# Single changes to a nanobody against a DUF721 protein

The target was a DUF721 domain-containing protein from Laceyella, possibly one domain of it: MAKYRFWIQKWIEQAHTPAAATWFGQAEWRVERQQIEVVFANPAVWQMARERELDSLIAKYYRRITGQEVPVRLTFRGERGTDHL

The starting nanobody, numbered sequentially along its chain: EVQLVESGGGLVQAGDSLRLSCTASGRLSRPGLMAWFRQAPGKEREFVSVILVIAGVGDYADSVRGRFSISADSAKNTVYLQMNSLKPEDTAVYYCAVSSNLVVDYENWQKQFQHWGQGTQVTVSS

Folding the sequences together gives this model.
Amino acid sequence: MAKYRFWIQKWIEQAHTPAAATWFGQAEWRVERQQIEVVFANPAVWQMARERELDSLIAKYYRRITGQEVPVRLTFRGERGTDHL
Amino acid sequence: EVQLVESGGGLVQAGDSLRLSCTASGRLSRPGLMAWFRQAPGKEREFVSVILVIAGVGDYADSVRGRFSISADSAKNTVYLQMNSLKPEDTAVYYCAVSSNLVVDYENWQKQFQHWGQGTQVTVSS
Repeated sequence: MAKYRFWIQKWIEQAHTPAAATWFGQAEWRVERQQIEVVFANPAVWQMARERELDSLIAKYYRRITGQEVPVRLTFRGERGTDHL
Repeated sequence: EVQLVESGGGLVQAGDSLRLSCTASGRLSRPGLMAWFRQAPGKEREFVSVILVIAGVGDYADSVRGRFSISADSAKNTVYLQMNSLKPEDTAVYYCAVSSNLVVDYENWQKQFQHWGQGTQVTVSS
């Protein structure tokens, strides 16, 4: 799953917005239990990525590249660590 | 069996443009990458550009970024390299290659690409 991050970012940049480079650059891409998690430390960038449906875009292009559906989550990690309140 | 045929090379002056083509025949892996490499006399083969064919999105070596443009026509199994603002340093044999491995690892390109064309000569005189 991680080997497709580069191409998914490039595809989103060209098809939708160059701002995708900022979203991917300010986020940690995680692959756990056959899902993709994109973790943000900046709440404004996280909210913008949600509003632009980055999770749907990633899932869409992952399917177009691999033929597989994968769950994608956009997660904000607060300043107090892993407490997801 | 996959065969790759490059075309479009030639002798030009500095500042000129050329367009290279690479057509693949046979069974290609999907999804797949197609790439251009080049080799000047006495030098190691170096990466020039790569495209994810299904997406039409590509990347470039820093030495050609902004001057070269890669594109694909998936219906014809063909990729193109538009080379603008050519410099004498671009003089090389240009090779087309294909890979089923989508990992971008510029240090191990030789091991990643399974099939190579015979090359086309590009000569840029000053």

However plausible they seem, the structures and binding effects below were computed, not measured.

## Ile54Phe

Consider Ile54Phe, in the binder's CDR2, which left predicted binding about the same. The isoleucine only grazed target Trp11 and Arg64, whereas the phenylalanine packed against both and against Ile65. Elsewhere, binder Asp59 reached target Lys10, but binder Pro31 lost target Ile65. These gains and losses may have cancelled. The starting design remained the parent, the best design so far.

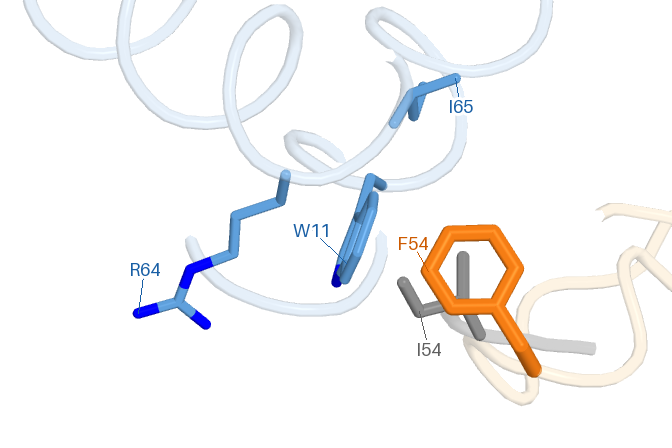
Ile54Phe by target Trp11, Arg64 and Ile65, with the old side chain gray, the new one orange and target residues blue. In every panel, a dashed line is a polar contact in that particular model; the text counts only contacts that most of the models share.

## Leu102Ala

Under Leu102Ala, in CDR3, predicted affinity went down. The leucine had packed against target Tyr4, and its backbone had hydrogen-bonded to target Trp7. The mutant could not be placed on the target with confidence. Alanine retains the backbone groups but little of the hydrophobic surface, so the side chain probably helped seat the loop. Leu102 stayed.

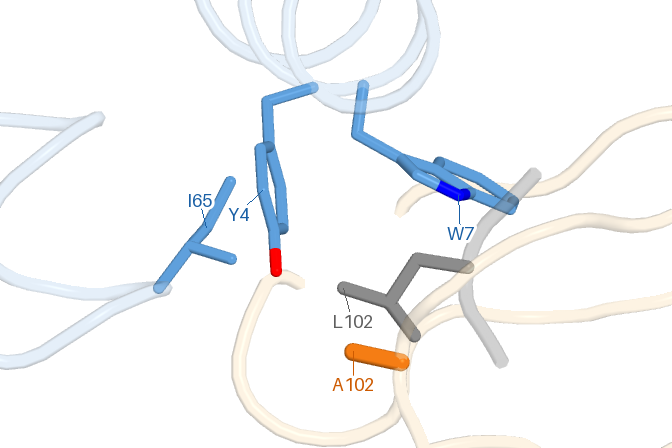
Leu102Ala with target Tyr4, Trp7 and Ile65.

## Val104Tyr

Val104Tyr, also in CDR3, was likely an improvement in modelled binding. Like the valine, the tyrosine packed against target Phe6 and Trp7, and it added a backbone-to-backbone hydrogen bond with target Lys3. A flat ring plausibly suited these aromatic neighbors and positioned the main chain for that bond.

Other contacts shifted too. Binder Ile54 settled against target Trp11, and the backbone of binder Ala55 bonded to target Gln14. Binder Pro31, Val57 and Leu102 lost their packing on target Ile65, Trp11 and Tyr4, respectively. This mutant became the parent.

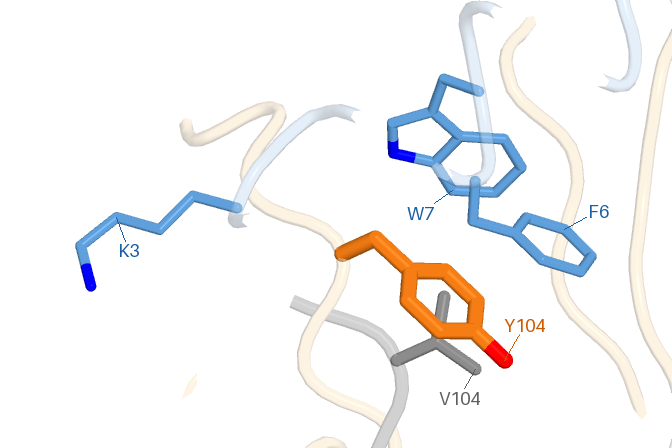
Val104Tyr with target Lys3, Phe6 and Trp7.

## Leu102Tyr

Consider Leu102Tyr, which greatly weakened predicted binding. In the new parent, the leucine lay against target Ile65 and retained its backbone bond to target Trp7. Tyrosine preserved both interactions and also reached target Tyr4, so the contacts did not explain the decline. A rigid ring with a hydroxyl may have fitted less comfortably than leucine. The change was dropped.

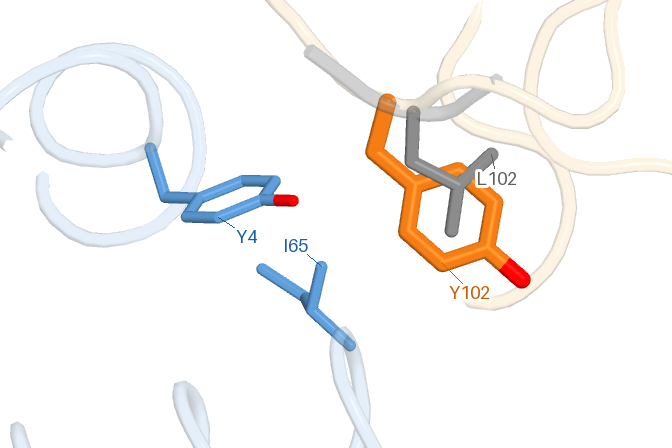
Leu102Tyr beside target Tyr4 and Ile65.

## Tyr104Trp

Under Tyr104Trp, predicted affinity fell sharply. Tryptophan still packed against target Phe6 and Trp7, but the backbone bond to target Lys3 disappeared. In CDR2, Ile54 lost target Trp11 and Ala55 lost its bond to target Gln14. Binder Val57 regained target Trp11 and binder Asp59 formed a salt bridge with target Lys10, evidently without compensating. The double ring was probably too large for the arrangement that tyrosine supported. Tyr104 was kept.

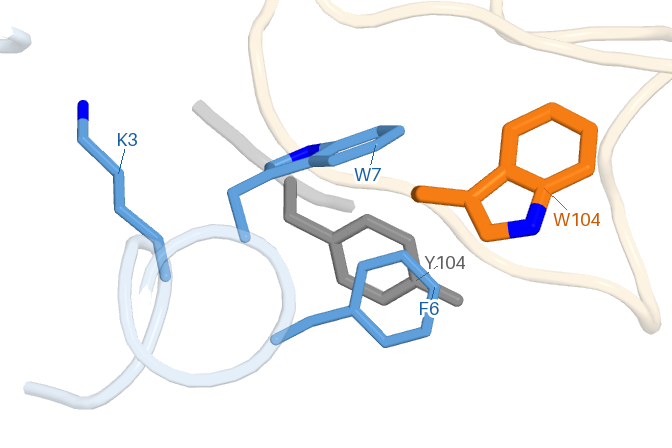
Tyr104Trp with target Lys3, Phe6 and Trp7.

## Leu102His

Leu102His was likely a setback for modelled binding. Histidine made the same contacts as leucine, bonding to target Trp7 through its backbone and packing against target Ile65. The cause was therefore unclear, although a polar ring is generally a poorer partner for isoleucine. The parent was unchanged.

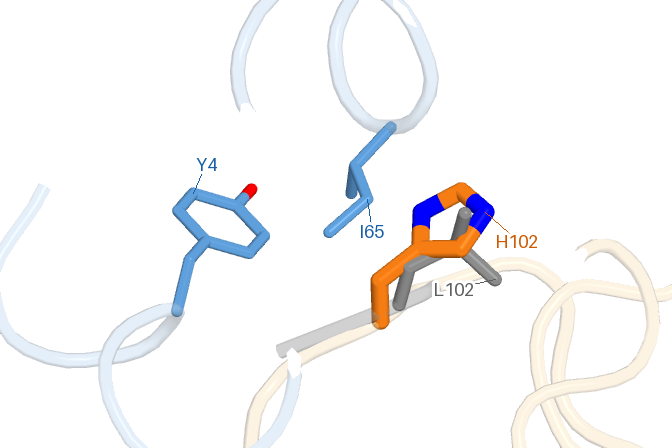
Leu102His beside target Tyr4 and Ile65.

## Ile54Pro

Consider Ile54Pro, which made predicted binding much worse. The isoleucine had rested on target Trp11, but proline made no lasting contact and the binder shifted. Binder Ala55 and Val57 lost target Gln14, and binder Asp59 left target Phe6. Instead, binder Val57 met target Trp11, the backbone of binder Gly58 bonded to target Gln14, and binder Asp59 formed a salt bridge with target Lys10.

Since phenylalanine had been tolerated here in the starting design, proline's short reach and constrained backbone were the likely problems. Ile54 stayed.

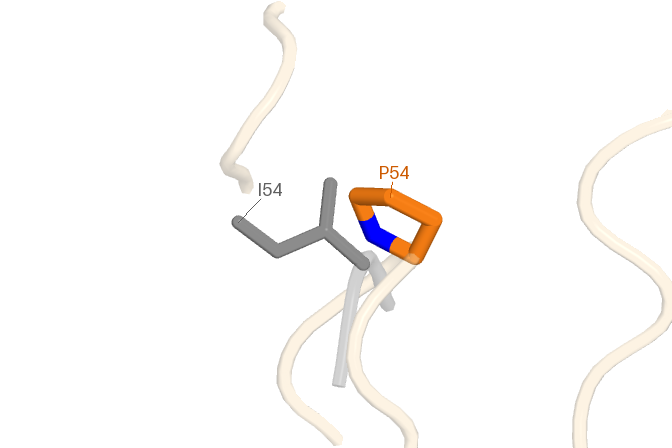
Ile54Pro, with the old binder laid onto the new pose and no target residue close enough to draw.

## Leu52Ala

Under Leu52Ala, in CDR2, predicted affinity dropped steeply. The leucine had touched target Trp7, Trp11 and Ile65, bridging hydrophobic side chains from two distant stretches of sequence. With alanine, no reliable binding position emerged. A methyl group presumably could not fill that space, and the change was discarded.

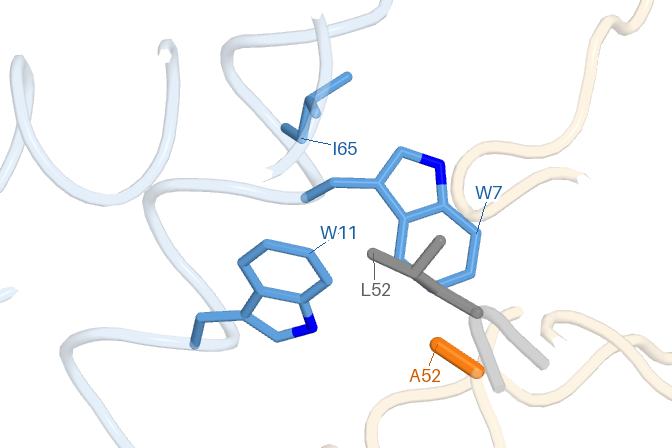
Leu52Ala with target Trp7, Trp11 and Ile65.

## Val103Gly

Val103Gly, in CDR3, was likely a major setback for modelled binding. The valine had packed against target Lys3 and Tyr4, whereas glycine merely brushed target Lys3 and Trp7. Binder Leu102 picked up target Tyr4, but the bonds from binder Tyr104 to target Lys3 and from binder Ala55 to target Gln14 both disappeared. Glycine probably loosened the loop as well as removing packing surface. Val103 was retained.

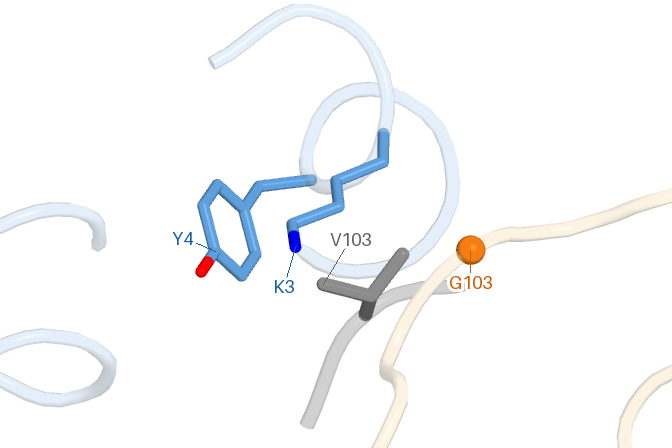
Val103Gly beside target Lys3 and Tyr4.

## Tyr106Pro

Consider Tyr106Pro, further along CDR3, which improved predicted binding. Neither residue touched the target consistently, so direct contacts did not account for the gain. Proline restricts backbone rotation and may have steadied the neighboring binder residues 102 to 104. This mutant, carrying both Tyr104 and Pro106, became the parent.

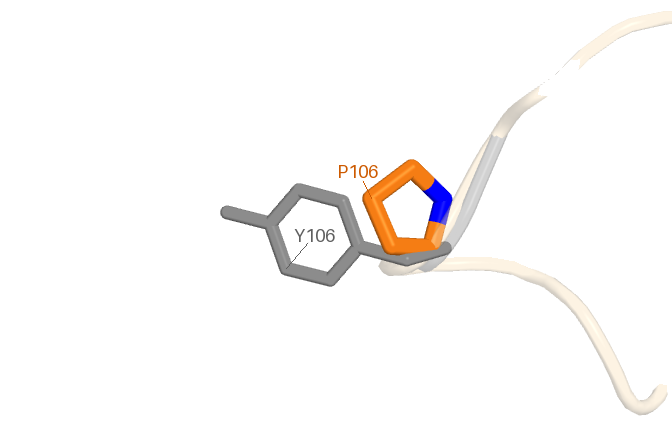
Tyr106Pro, with no target residue near enough to be drawn.

## Gly58Gln

Under Gly58Gln, in CDR2, predicted affinity went down. The glycine lay at the fringe of target Phe6 and Trp7. Glutamine only skimmed target Phe6, while binder Val57 gained packing on target Trp11. The contacts offered little explanation, but the loop may have needed glycine's small size or backbone freedom. Gly58 stayed.

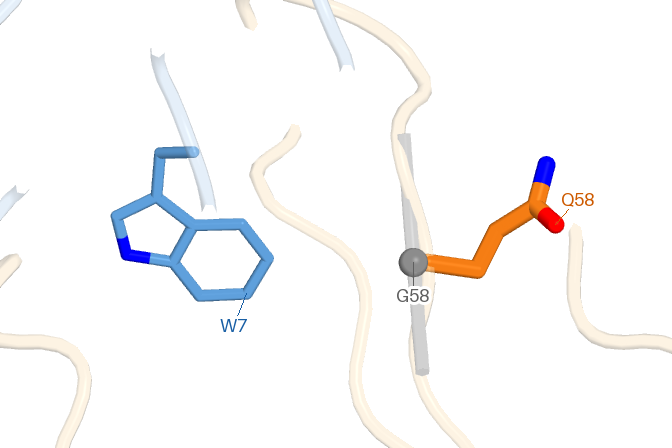
Gly58Gln near target Trp7.

## Leu52Val

Leu52Val was likely a large setback for modelled binding. In this parent, the leucine packed against target Trp7 and Ile65, and the valine mutant could not be positioned with any certainty. Valine is hydrophobic too, but it is shorter and branches nearer the backbone. Together with the alanine result, this suggested that leucine's reach mattered. The parent was kept.

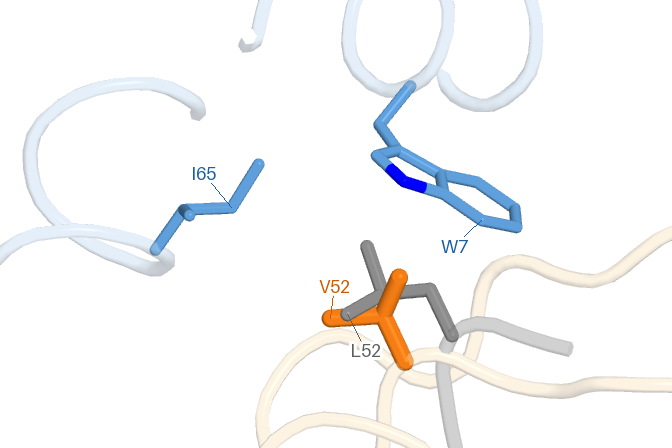
Leu52Val with target Trp7 and Ile65.

## Leu102Phe

Consider Leu102Phe, which weakened predicted binding. Phenylalanine kept leucine's backbone bond to target Trp7 and its packing on target Ile65, and it added target Tyr4. As with tyrosine, the extra contact brought no benefit. Alanine and three different rings had now all fared worse, suggesting that the site preferred a medium-sized, flexible aliphatic side chain. Leu102 remained.

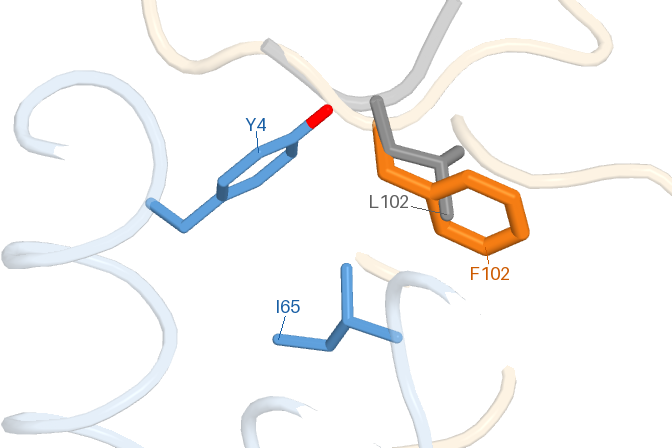
Leu102Phe beside target Tyr4 and Ile65.

## Gly58Leu

Under Gly58Leu, predicted affinity fell a long way. The glycine had made only glancing contact with target Phe6 and Trp7, and the leucine mutant yielded no dependable model of the complex. Because a polar and a hydrophobic replacement had both done harm, crowding or backbone strain seemed a likelier cause than polarity. The change was not kept.

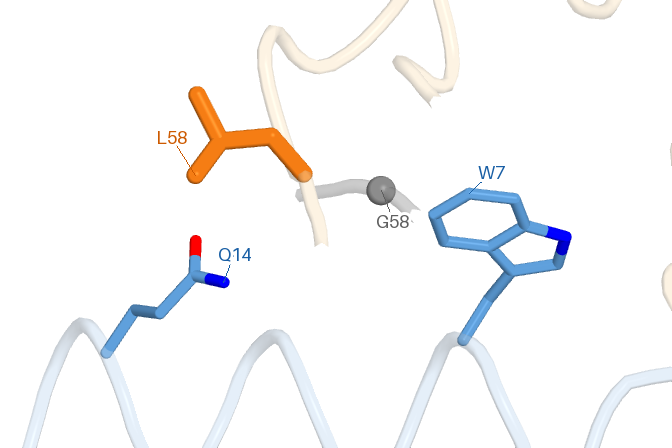
Gly58Leu near target Trp7 and Gln14.

## Ala55Leu

Ala55Leu, in CDR2, was likely a severe setback for modelled binding. The alanine had packed against target Trp11 while its backbone bonded to target Gln14. With leucine, the binder's placement became uncertain. A backbone bond requires a close approach, which the larger side chain may have blocked. Ala55 stayed.

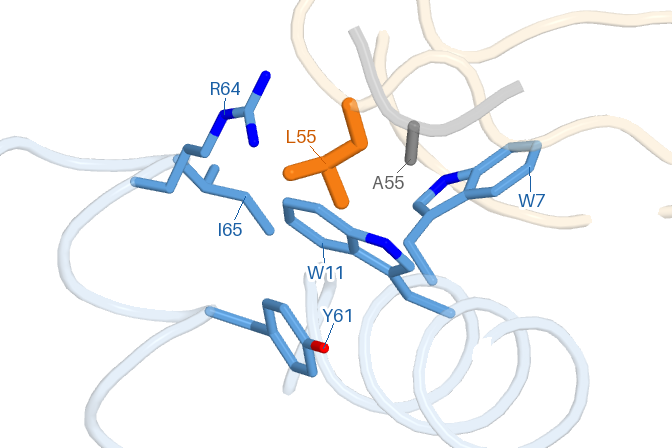
Ala55Leu with target Trp7, Trp11, Tyr61, Arg64 and Ile65.

## Gly56Ala

Consider Gly56Ala, in CDR2, which left predicted binding essentially unchanged. Both glycine and alanine lay just within reach of target Gln14. The added methyl group apparently found room but nothing useful to pack against. With no clear gain, the parent was retained.

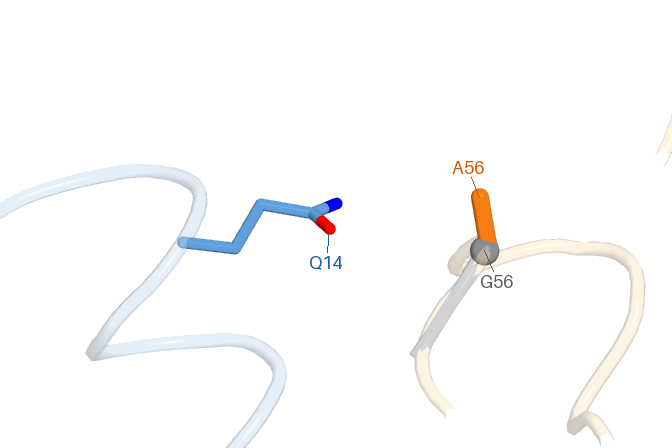
Gly56Ala near target Gln14.

## Asp59Gln

Under Asp59Gln, in CDR2, predicted affinity declined steeply. Both side chains packed against target Phe6, so the contacts left the result unexplained. Aspartate's negative charge may have complemented nearby target Lys10, although the parent showed no salt bridge there. Its shorter length may also have mattered. Asp59 was kept.

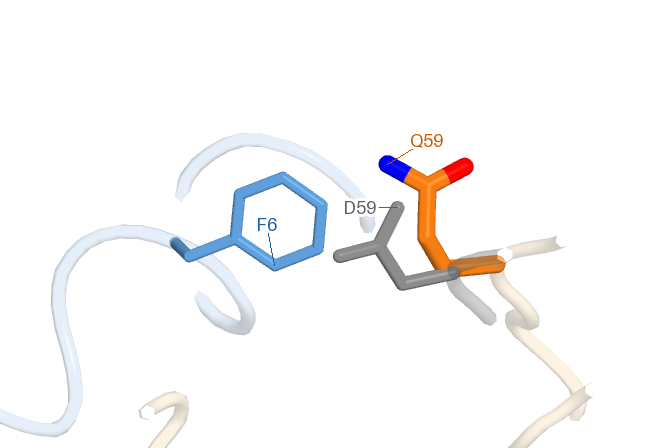
Asp59Gln beside target Phe6.

## Ala55Lys

Ala55Lys was likely a major setback for modelled binding. Alanine had fitted against target Trp11 and bonded to target Gln14, but the lysine mutant could not be placed convincingly. Repulsion from target Arg64 was possible, yet uncharged leucine had behaved similarly, making size the simpler explanation. The parent stood.

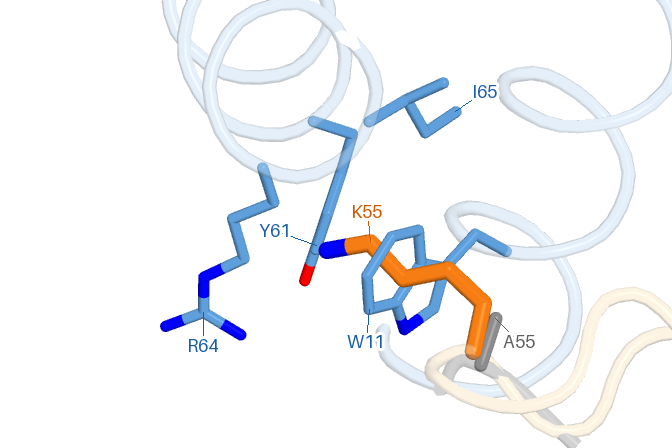
Ala55Lys laid onto the earlier design's pose, with target Trp11, Tyr61, Arg64 and Ile65.

## The resulting design

The best design carried Val104Tyr and Tyr106Pro. It was predicted to bind far better than the starting nanobody, with moderate confidence in the modelled interface.

Its sequence was: EVQLVESGGGLVQAGDSLRLSCTASGRLSRPGLMAWFRQAPGKEREFVSVILVIAGVGDYADSVRGRFSISADSAKNTVYLQMNSLKPEDTAVYYCAVSSNLVYDPENWQKQFQHWGQGTQVTVSS

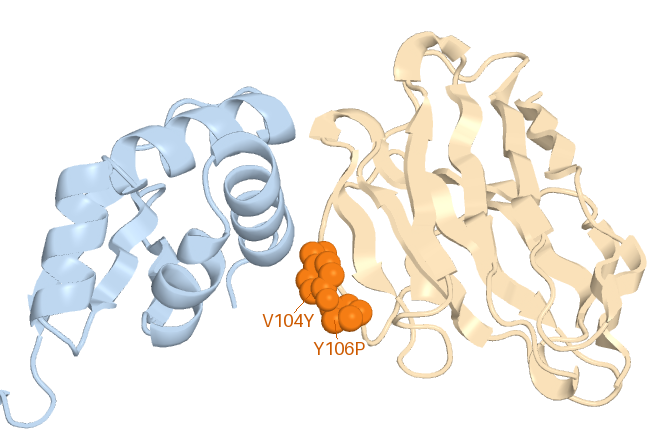
The final complex, with the target pale blue, the binder pale orange and the side chains that differ from the start as orange spheres.

## What this target wants from a binder

The predictions favored hydrophobic packing around the target's helical Phe6, Trp7, Trp11 and Ile65, with hydrogen bonds from the binder's backbone to target Lys3, Trp7 and Gln14. Target Trp7 was the hub, contacted by binder Leu33, Val50, Leu52, Val57, Leu102 and Tyr104, although the contributions of Leu33, Val50 and Val57 were never tested.

In CDR2, the predictions favored leucine at 52 to reach target Trp7 and Ile65, and a sizeable hydrophobic residue at 54 beside target Trp11. They also favored a small alanine at 55, glycine at 58 and aspartate at 59, while 56 accepted glycine or alanine. In CDR3, they favored leucine at 102 against target Ile65, valine at 103 against target Lys3 and Tyr4, tyrosine at 104 against target Phe6 and Trp7, and proline at 106, away from the target.

They argued against shortening binder residues 52, 102 or 103, enlarging 55 or 58, and introducing proline at 54, glutamine at 59, a ring at 102 or tryptophan at 104. Extra contacts or a new salt bridge did not by themselves improve predicted binding, and a side chain's fit appeared to matter more.